An aspartate juts from a loop of the Comamonas lipid A deacylase, next to a glutamate at the end of a strand. This acidic patch is part of the site where a nanobody is modelled.

Target: MTHIRHWLALACLAGCAPLLAQTTSSYQTPTMYLQAGAGEDSSQALVLGVTLPWKSWSWPLGGGLVRGHWDLYAGAWSGRDLAQDRFHTAVIGAGPSLRWRGQQGASPWFLEAGTGLMVSHKHFYASDERMATRWNFASHIGLGMNWGPRQEHELSLRLQHASNASAKKPNPGVNFLLLRYAHAF

Starting nanobody: QVQLQESGGGLEQAGDSLRLSCAASGLFTFLYNSGWFRQAPGKEREFVAYIKPFDGRTYYTNSVKGRFTISRDNAKNTVYLQMNSLKPEDTAVYYCARGFFSRPLKSPENVVYWGQGTQVTVSS

This is the structural model for those sequences.
């Protein structure tokens, strides 16, 4: 009885202390994430990724702080081809993101914008057209929050646009509404 | 919730024009495809036209291509169907519709919100 009681008390104390230590600096740690959502014309996305924070770079803005990170991911997109048959493609991508947090960077809430390059092994389809390239720019905006004793949990809602910026036509573009769960490690 | 109000229906002669309007109210209207379906007597509701929320790309059923034009005024949160060169077979109750952007608004099962409908009658 005493061993279990002491163990539970130690777990409670340990869980509280890291939260206080991490609220001011924990947003500078790498994360691993799972991201999923839906796009136009029955499109779907599921990716795993990592975020790698930029070292000491920051930019004060509007009573808050902007920080940056690299975003790297791999996964799958699914959609319907011109015959309306479902197909799947692997995707990989990478790019920079900027994240703003109020309260001089201490807020658990954040706004994010980012961009990057993605590559798929098949041409994707959107708006009844075959996208002309297997590489596309992927840009997003997002809103999210952190929680937990070390602020180690993150949830965000993201709107992503992918297109080749008219480098080759057809370039209909595809938009996704995405949900991301990330965990600091 | 999204609430939809159609207007502009009526009686027209073949060859004439008519413009339907659909005003929407509610949250997150930018997440919906906007469109029109119609139901002739004794028939099921059929797709007429829809417009995508993000890029404004439009889709039409074959029988109305070149005669009907769908458009959107985002400031008024209103979708229009301009119906030119009306034919007697265009006679139907026209329903404004919204469906989530992730699914084509080409079938009734993809509709999340319906309007009450407005009658369009085209005589020879």
């Amino acid at each position: 009885m005493t061993h279990i009681r002491h163990w539970l008390a130690l777990a409670c104390l340990a869980g509280c202390a890291p939260l206080l230590a991490q609220t001011t600096s924990s947003y500078q740690t790498p994360t691993m994430y799972l991201q999923a959502g839906a796009g136009e014309d029955s499109s779907q996305a599921l990716v795993l990724g990592v975020t790698l924070p930029w070292k000491s770079w920051s930019w004060p803005l509007g009573g808050g702080l902007v920080r940056g990170h690299w975003d790297l991911y791999a996964g799958a997109w699914s959609g319907r081809d011109l015959a309306q048959d479902r197909f799947h493609t692997a995707v990989i991508g990478a790019g920079p993101s900027l994240r703003w947090r109020g309260q001089q960077g201490a807020s658990p809430w954040f706004l994010e914008a980012g961009t990057g390059l993605m590559v798929s092994h098949k041409h994707f389809y959107a708006s009844d057209e075959r996208m002309a390239t297997r590489w596309n720019f992927a840009s997003h905006i997002g809103l999210g929050m952190n929680w937990g004793p070390r602020q180690e949990h993150e949830l965000s809602l993201r709107l992503q646009h992918a297109s080749n910026a008219s480098a080759k036509k057809p370039n209909p573009g595809v938009n996704f509404l995405l949900l991301r769960y990330a965990h600091a490690f | 919730q999204v609430q939809l109000q159609e207007s502009g229906g009526g009686l027209e002669q073949a060859g004439d024009s008519l413009r339907l309007s659909c005003a929407a109210s509610g949250l997150f209207t930018f997440l919906y495809n906007s469109g029109w379906f119609r139901q002739a007597p004794g028939k099921e509701r059929e797709f007429v036209a829809y417009i995508k929320p993000f890029d404004g790309r439009t889709y039409y059923t074959n029988s109305v291509k070149g005669r009907f034009t769908i458009s959107r005024d985002n400031a008024k949160n209103t979708v229009y169907l301009q119906m030119n060169s009306l034919k007697p077979e265009d006679t139907a109750v026209y329903y404004c519709a919204r469906g989530f952007f992730s699914r084509p608004l080409k079938s009734p099962e993809n509709v999340v919100y319906w309007g009450q409908g407005t009658q369009v009658t085209v005589s020879s």

Every structure and outcome here is computed by structure prediction, and none is measured. Numbering is sequential along each chain, not by an antibody scheme. The aspartate is target D41 and the glutamate E40. Binder positions 52–59 lie in CDR2 and 100–106 in CDR3; all other residues named are the target's. Each design mutates the template, the best sequence so far.

## Design 1

F101→T/S102→L alters CDR3, where F101 rests against target G39, E40 and L177, and S102 pairs its backbone with D41 and S42. The effect on predicted target engagement is a large reduction. The model cannot place this variant reliably. Lost aromatic packing or crowding by leucine could be responsible.

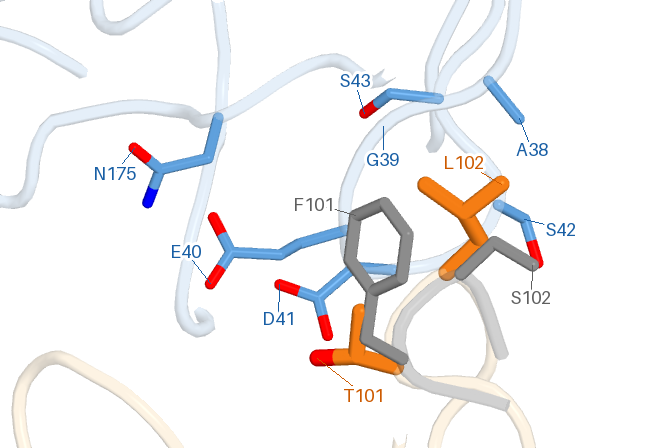
F101→T/S102→L overlaid on the template's pose near target G39–S42, with old side chains gray, new ones orange and target residues blue. Each close-up shows one of several predicted models, with close polar atoms joined by dashes; the text goes by what most predictions agree on, which may be fewer bonds.

## Design 2

In D55→N/K106→Y, D55 starts close to the like-charged target E40, and K106 forms a salt bridge with D128. Judged against the template, the pair confers greatly improved predicted binding and becomes the new template. N55 hydrogen-bonds to S127 and the P172 backbone. Y106 only grazes D128, against which binder Y59 now packs. Relief of charge repulsion plausibly helps, though neither mutation is tested alone.

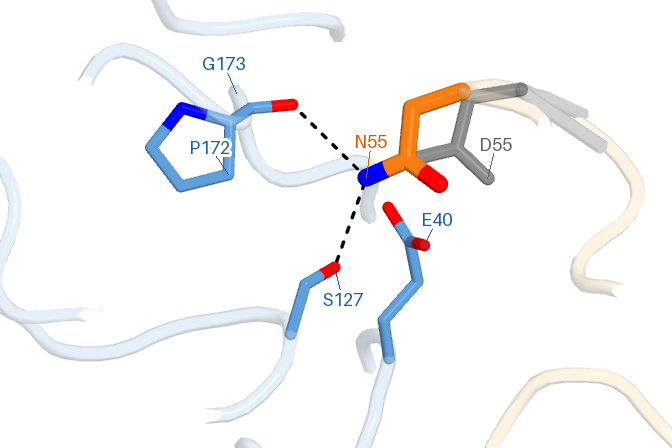
D55→N beside target E40, S127 and P172.

## Design 3

F101→Y/R103→N adds a hydroxyl to the ring lying on target G39, E40 and L177, and replaces an arginine with no lasting contact. It weakens predicted binding. Y101 keeps the packing and hydrogen-bonds to the backbone of A38, N175 and L177, while N103 brushes S42. Binder K52 loses its salt bridge to E40. That loss, or removing positive charge near an acidic site, may outweigh the gains.

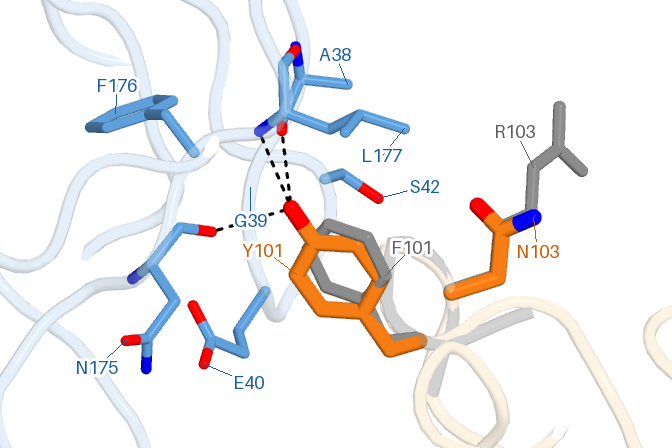
F101→Y/R103→N with target A38, S42, N175 and L177.

## Design 4

F54→M/Y106→F changes a ring packed against target N175 and a tyrosine at the edge of D128. Predicted engagement falls relative to the template. M54 still meets N175, but F106 makes no steady contact, and binder R57 and Y59 lose their packing on P172 and D128. Flexible methionine may support the loop less well than a ring.

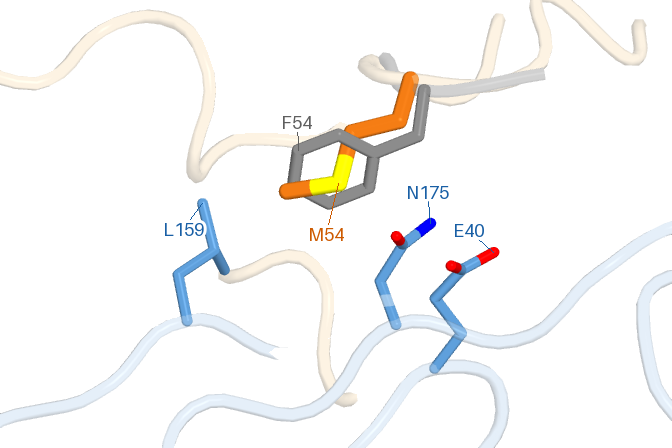
F54→M near target E40, L159 and N175.

## Design 5

N55→D/R103→L replaces the amide bonded to target S127 and P172, along with the unengaged arginine. Against the template, it confers sharply diminished predicted binding. D55 keeps the S127 bond but loses P172 and again puts negative charge near E40; L103 skims S42. Repulsion is a likely contributor, since aspartate and asparagine are almost the same shape.

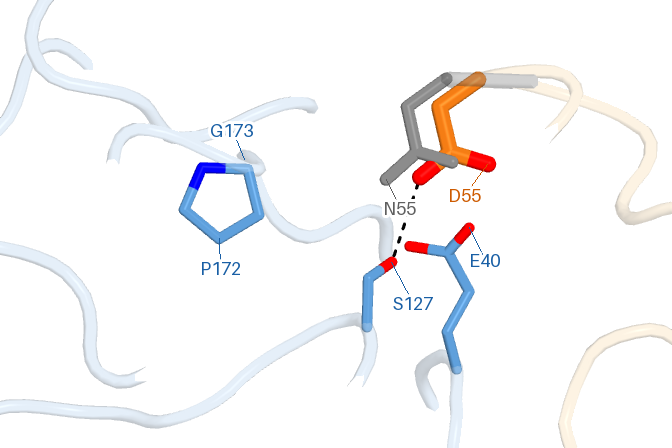
N55→D among target E40, S127 and P172.

## Design 6

F54→L/Y106→G removes the rings that meet target N175 and graze D128. It greatly weakens predicted binding. L54 still packs against N175, G106 has no stable contact, and binder N55 and R57 both let go of P172. Leucine may seat CDR2 differently, and glycine may loosen CDR3.

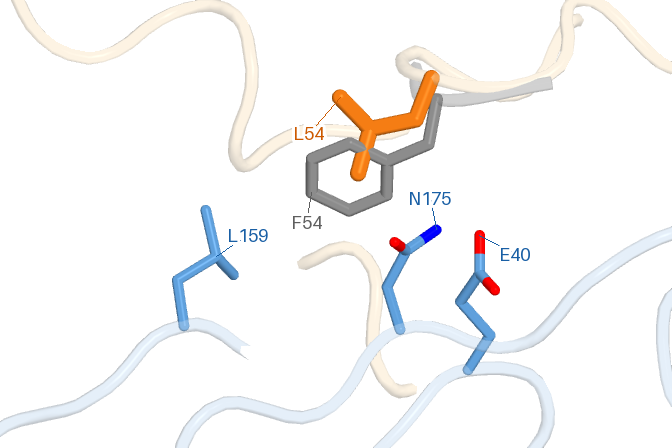
F54→L near target E40, L159 and N175.

## Design 7

K52→Y/R57→L replaces two cations. K52 forms salt bridges with target E40 and D41 and a hydrogen bond with S127; R57 pairs with E129 and lies against S127 and P172. Predicted engagement drops steeply, and no dependable pose emerges. Neutral side chains cannot form those salt bridges, which probably anchor CDR2.

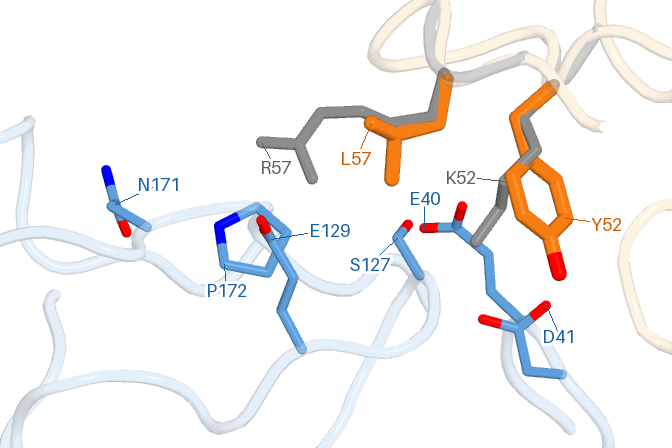
K52→Y/R57→L overlaid on the template's pose, with target E40, D41, S127 and E129.

## Design 8

F100→L/F101→L changes one ring with no steady target contact and another covering G39, E40 and L177. Compared with the template, it confers diminished predicted binding. L100 stays unengaged, and L101 trades the packing for a backbone hydrogen bond with D41. Binder Y106 gains a bond to D128, but F54 leaves N175. A flat ring seems to suit the surface over G39 better than a branched chain.

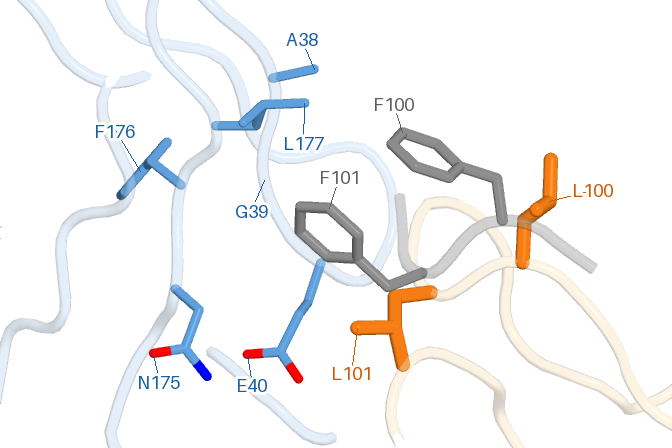
F100→L/F101→L near target G39, E40 and L177.

## Design 9

F54→V/N55→M alters the neighbors that pack against target N175 and bond to S127 and P172. It weakens predicted binding by a wide margin. V54 loses steady contact, M55 only brushes H161 and N175, and binder K52 parts from E40. Valine is probably too short, and methionine lacks the amide's hydrogen-bonding groups.

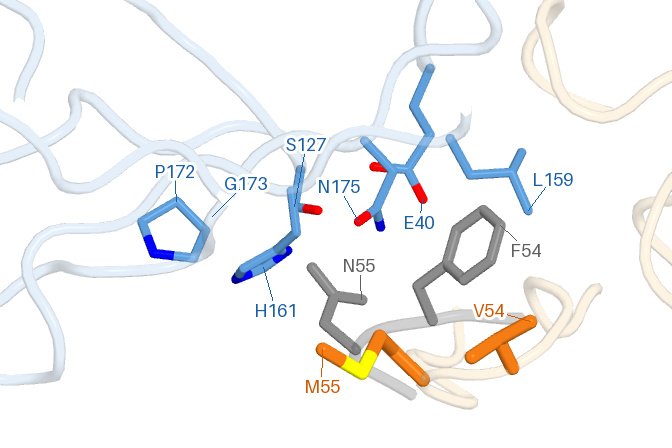
F54→V/N55→M with target S127, H161, P172 and N175.

## Design 10

F54→N/N55→W revisits the ring on target N175 and the amide at S127 and P172. The predicted effect on engagement is a large decline. No binding mode can be assigned with confidence. Asparagine offers little packing surface, and tryptophan may be too bulky for the space N55 fills.

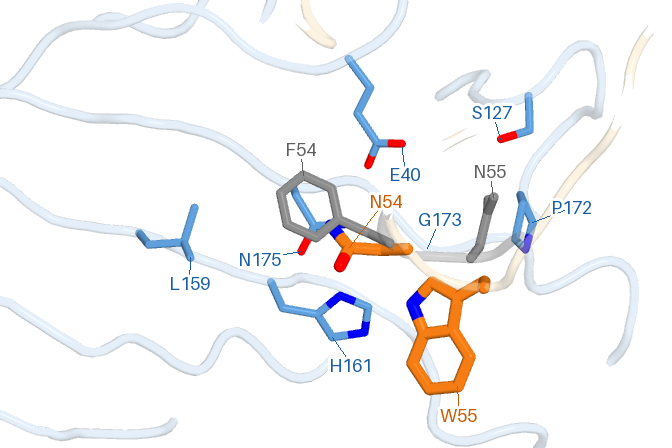
F54→N/N55→W overlaid on the template's pose, near target S127, P172 and N175.

## Design 11

F101→Y/P104→R changes the ring on target G39, E40 and L177 and a proline resting against D41. Judged against the template, it confers improved predicted binding and is carried forward. Y101 again bonds to the backbone of A38, N175 and L177. R104 keeps the D41 packing and adds salt bridges to D41 and D128. Binder Y59 now bonds to D128, though K52 loses E40. Because the same tyrosine fared worse in design 3, the partner mutation appears to matter, and arginine suits these acidic loops.

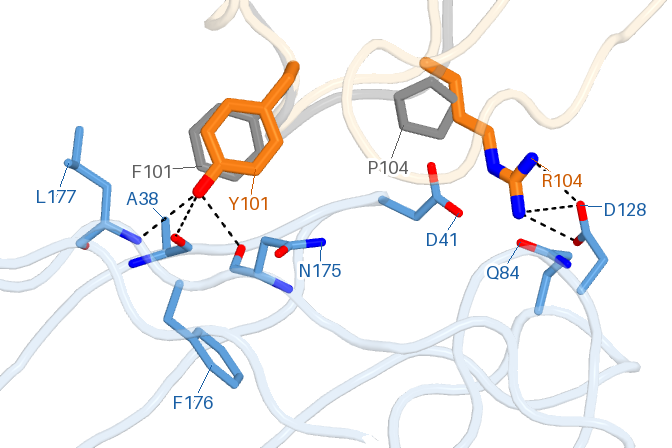
F101→Y/P104→R with target A38, D41, D128 and N175.

## Design 12

N55→D/R104→P reverts the amide bonded to target S127 and P172 and the arginine bridging D41 and D128. It markedly weakens predicted binding. D55 holds only S127, and P104 makes no lasting contact. Both mutations make the binder more negative, which probably counts against it on this acidic surface.

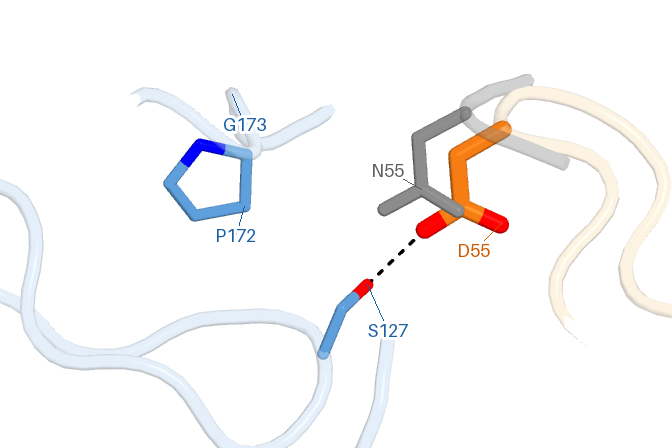
N55→D beside target S127, P172 and G173.

## Design 13

R57→K/Y101→R replaces the arginine touching target E129 and P172, and the tyrosine lying across G39, E40 and N175. Predicted engagement is far below the template's, and the variant's placement is uncertain. Added positive charge is evidently not enough. The shape of the tyrosine ring, or of the flat guanidinium at 57, may be needed.

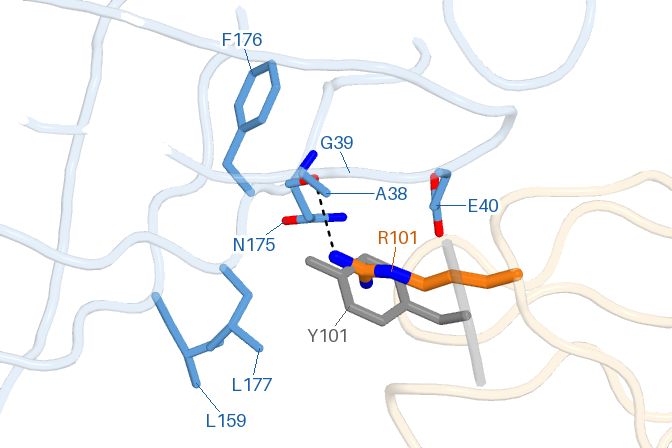
Y101→R among target A38, G39, N175 and L177.

## Design 14

Y59→F/S102→R removes the hydroxyl bonded to target D128 and enlarges the serine whose backbone pairs with D41 and S42. Relative to the template, it confers much poorer predicted binding. The model finds no trustworthy pose. Phenylalanine cannot make the D128 bond, and arginine may not fit where the backbones meet.

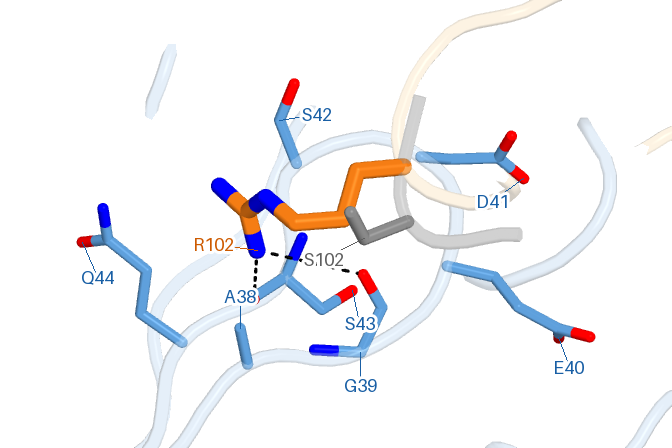
S102→R overlaid near target E40, D41, S42 and S43.

## Design 15

Y59→M/S102→A changes the same partners of target D128, D41 and S42. It weakens predicted binding. A102 preserves the backbone pairing, while M59 makes only glancing contact with D128. The missing tyrosine hydrogen bond is the likelier cost, though the mutations are not separated.

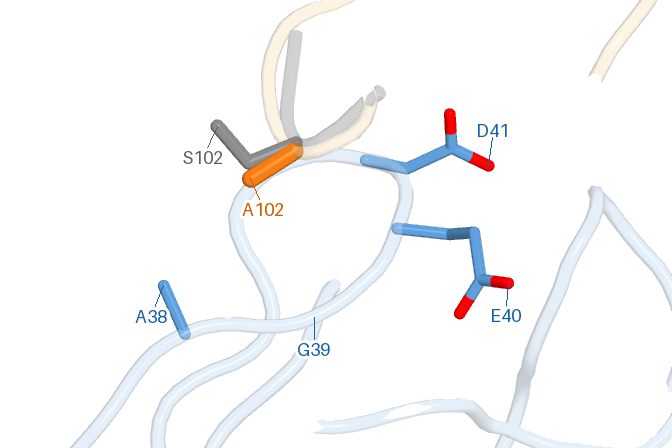
S102→A beside target G39, E40 and D41.

## What the target wants

The best sequence is design 11, carrying D55→N/F101→Y/P104→R/K106→Y. Its interface is modelled with confidence, and its predicted binding is far better than the start's.

Final nanobody: QVQLQESGGGLEQAGDSLRLSCAASGLFTFLYNSGWFRQAPGKEREFVAYIKPFNGRTYYTNSVKGRFTISRDNAKNTVYLQMNSLKPEDTAVYYCARGFYSRRLYSPENVVYWGQGTQVTVSS

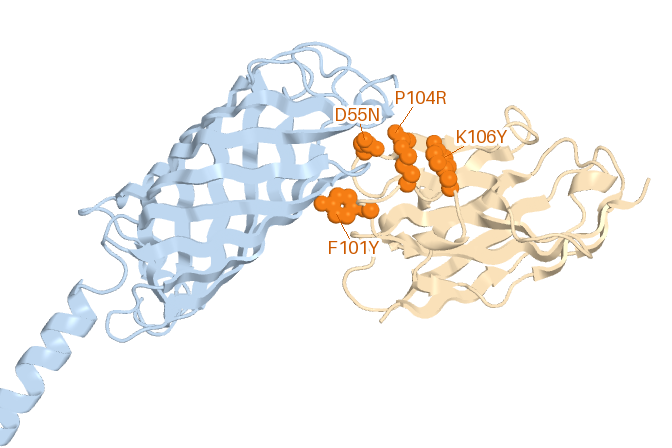
The final complex, with the target pale blue, the binder pale orange and side chains that differ from the start as orange spheres.

The predictions favor cations placed against the target's acidic loops: binder K52 at D41, R57 at E129, and R104 between D41 and D128. They favor a neutral amide at binder 55 for S127 and P172, and the Y59 hydroxyl for D128. Aromatic rings suit the strands, with binder F54 on L159 and N175, and Y101 over G39 and E40, its hydroxyl reaching the target backbone. A small residue at binder 102 preserves backbone pairing with D41 and S42. Y106 contributes little direct contact.

The predictions disfavor aspartate or bulky side chains at 55, non-aromatic residues at 54 or 101, large residues at 102, and loss of the paired cations. Every design changes two positions together, so these single-position preferences remain inferences.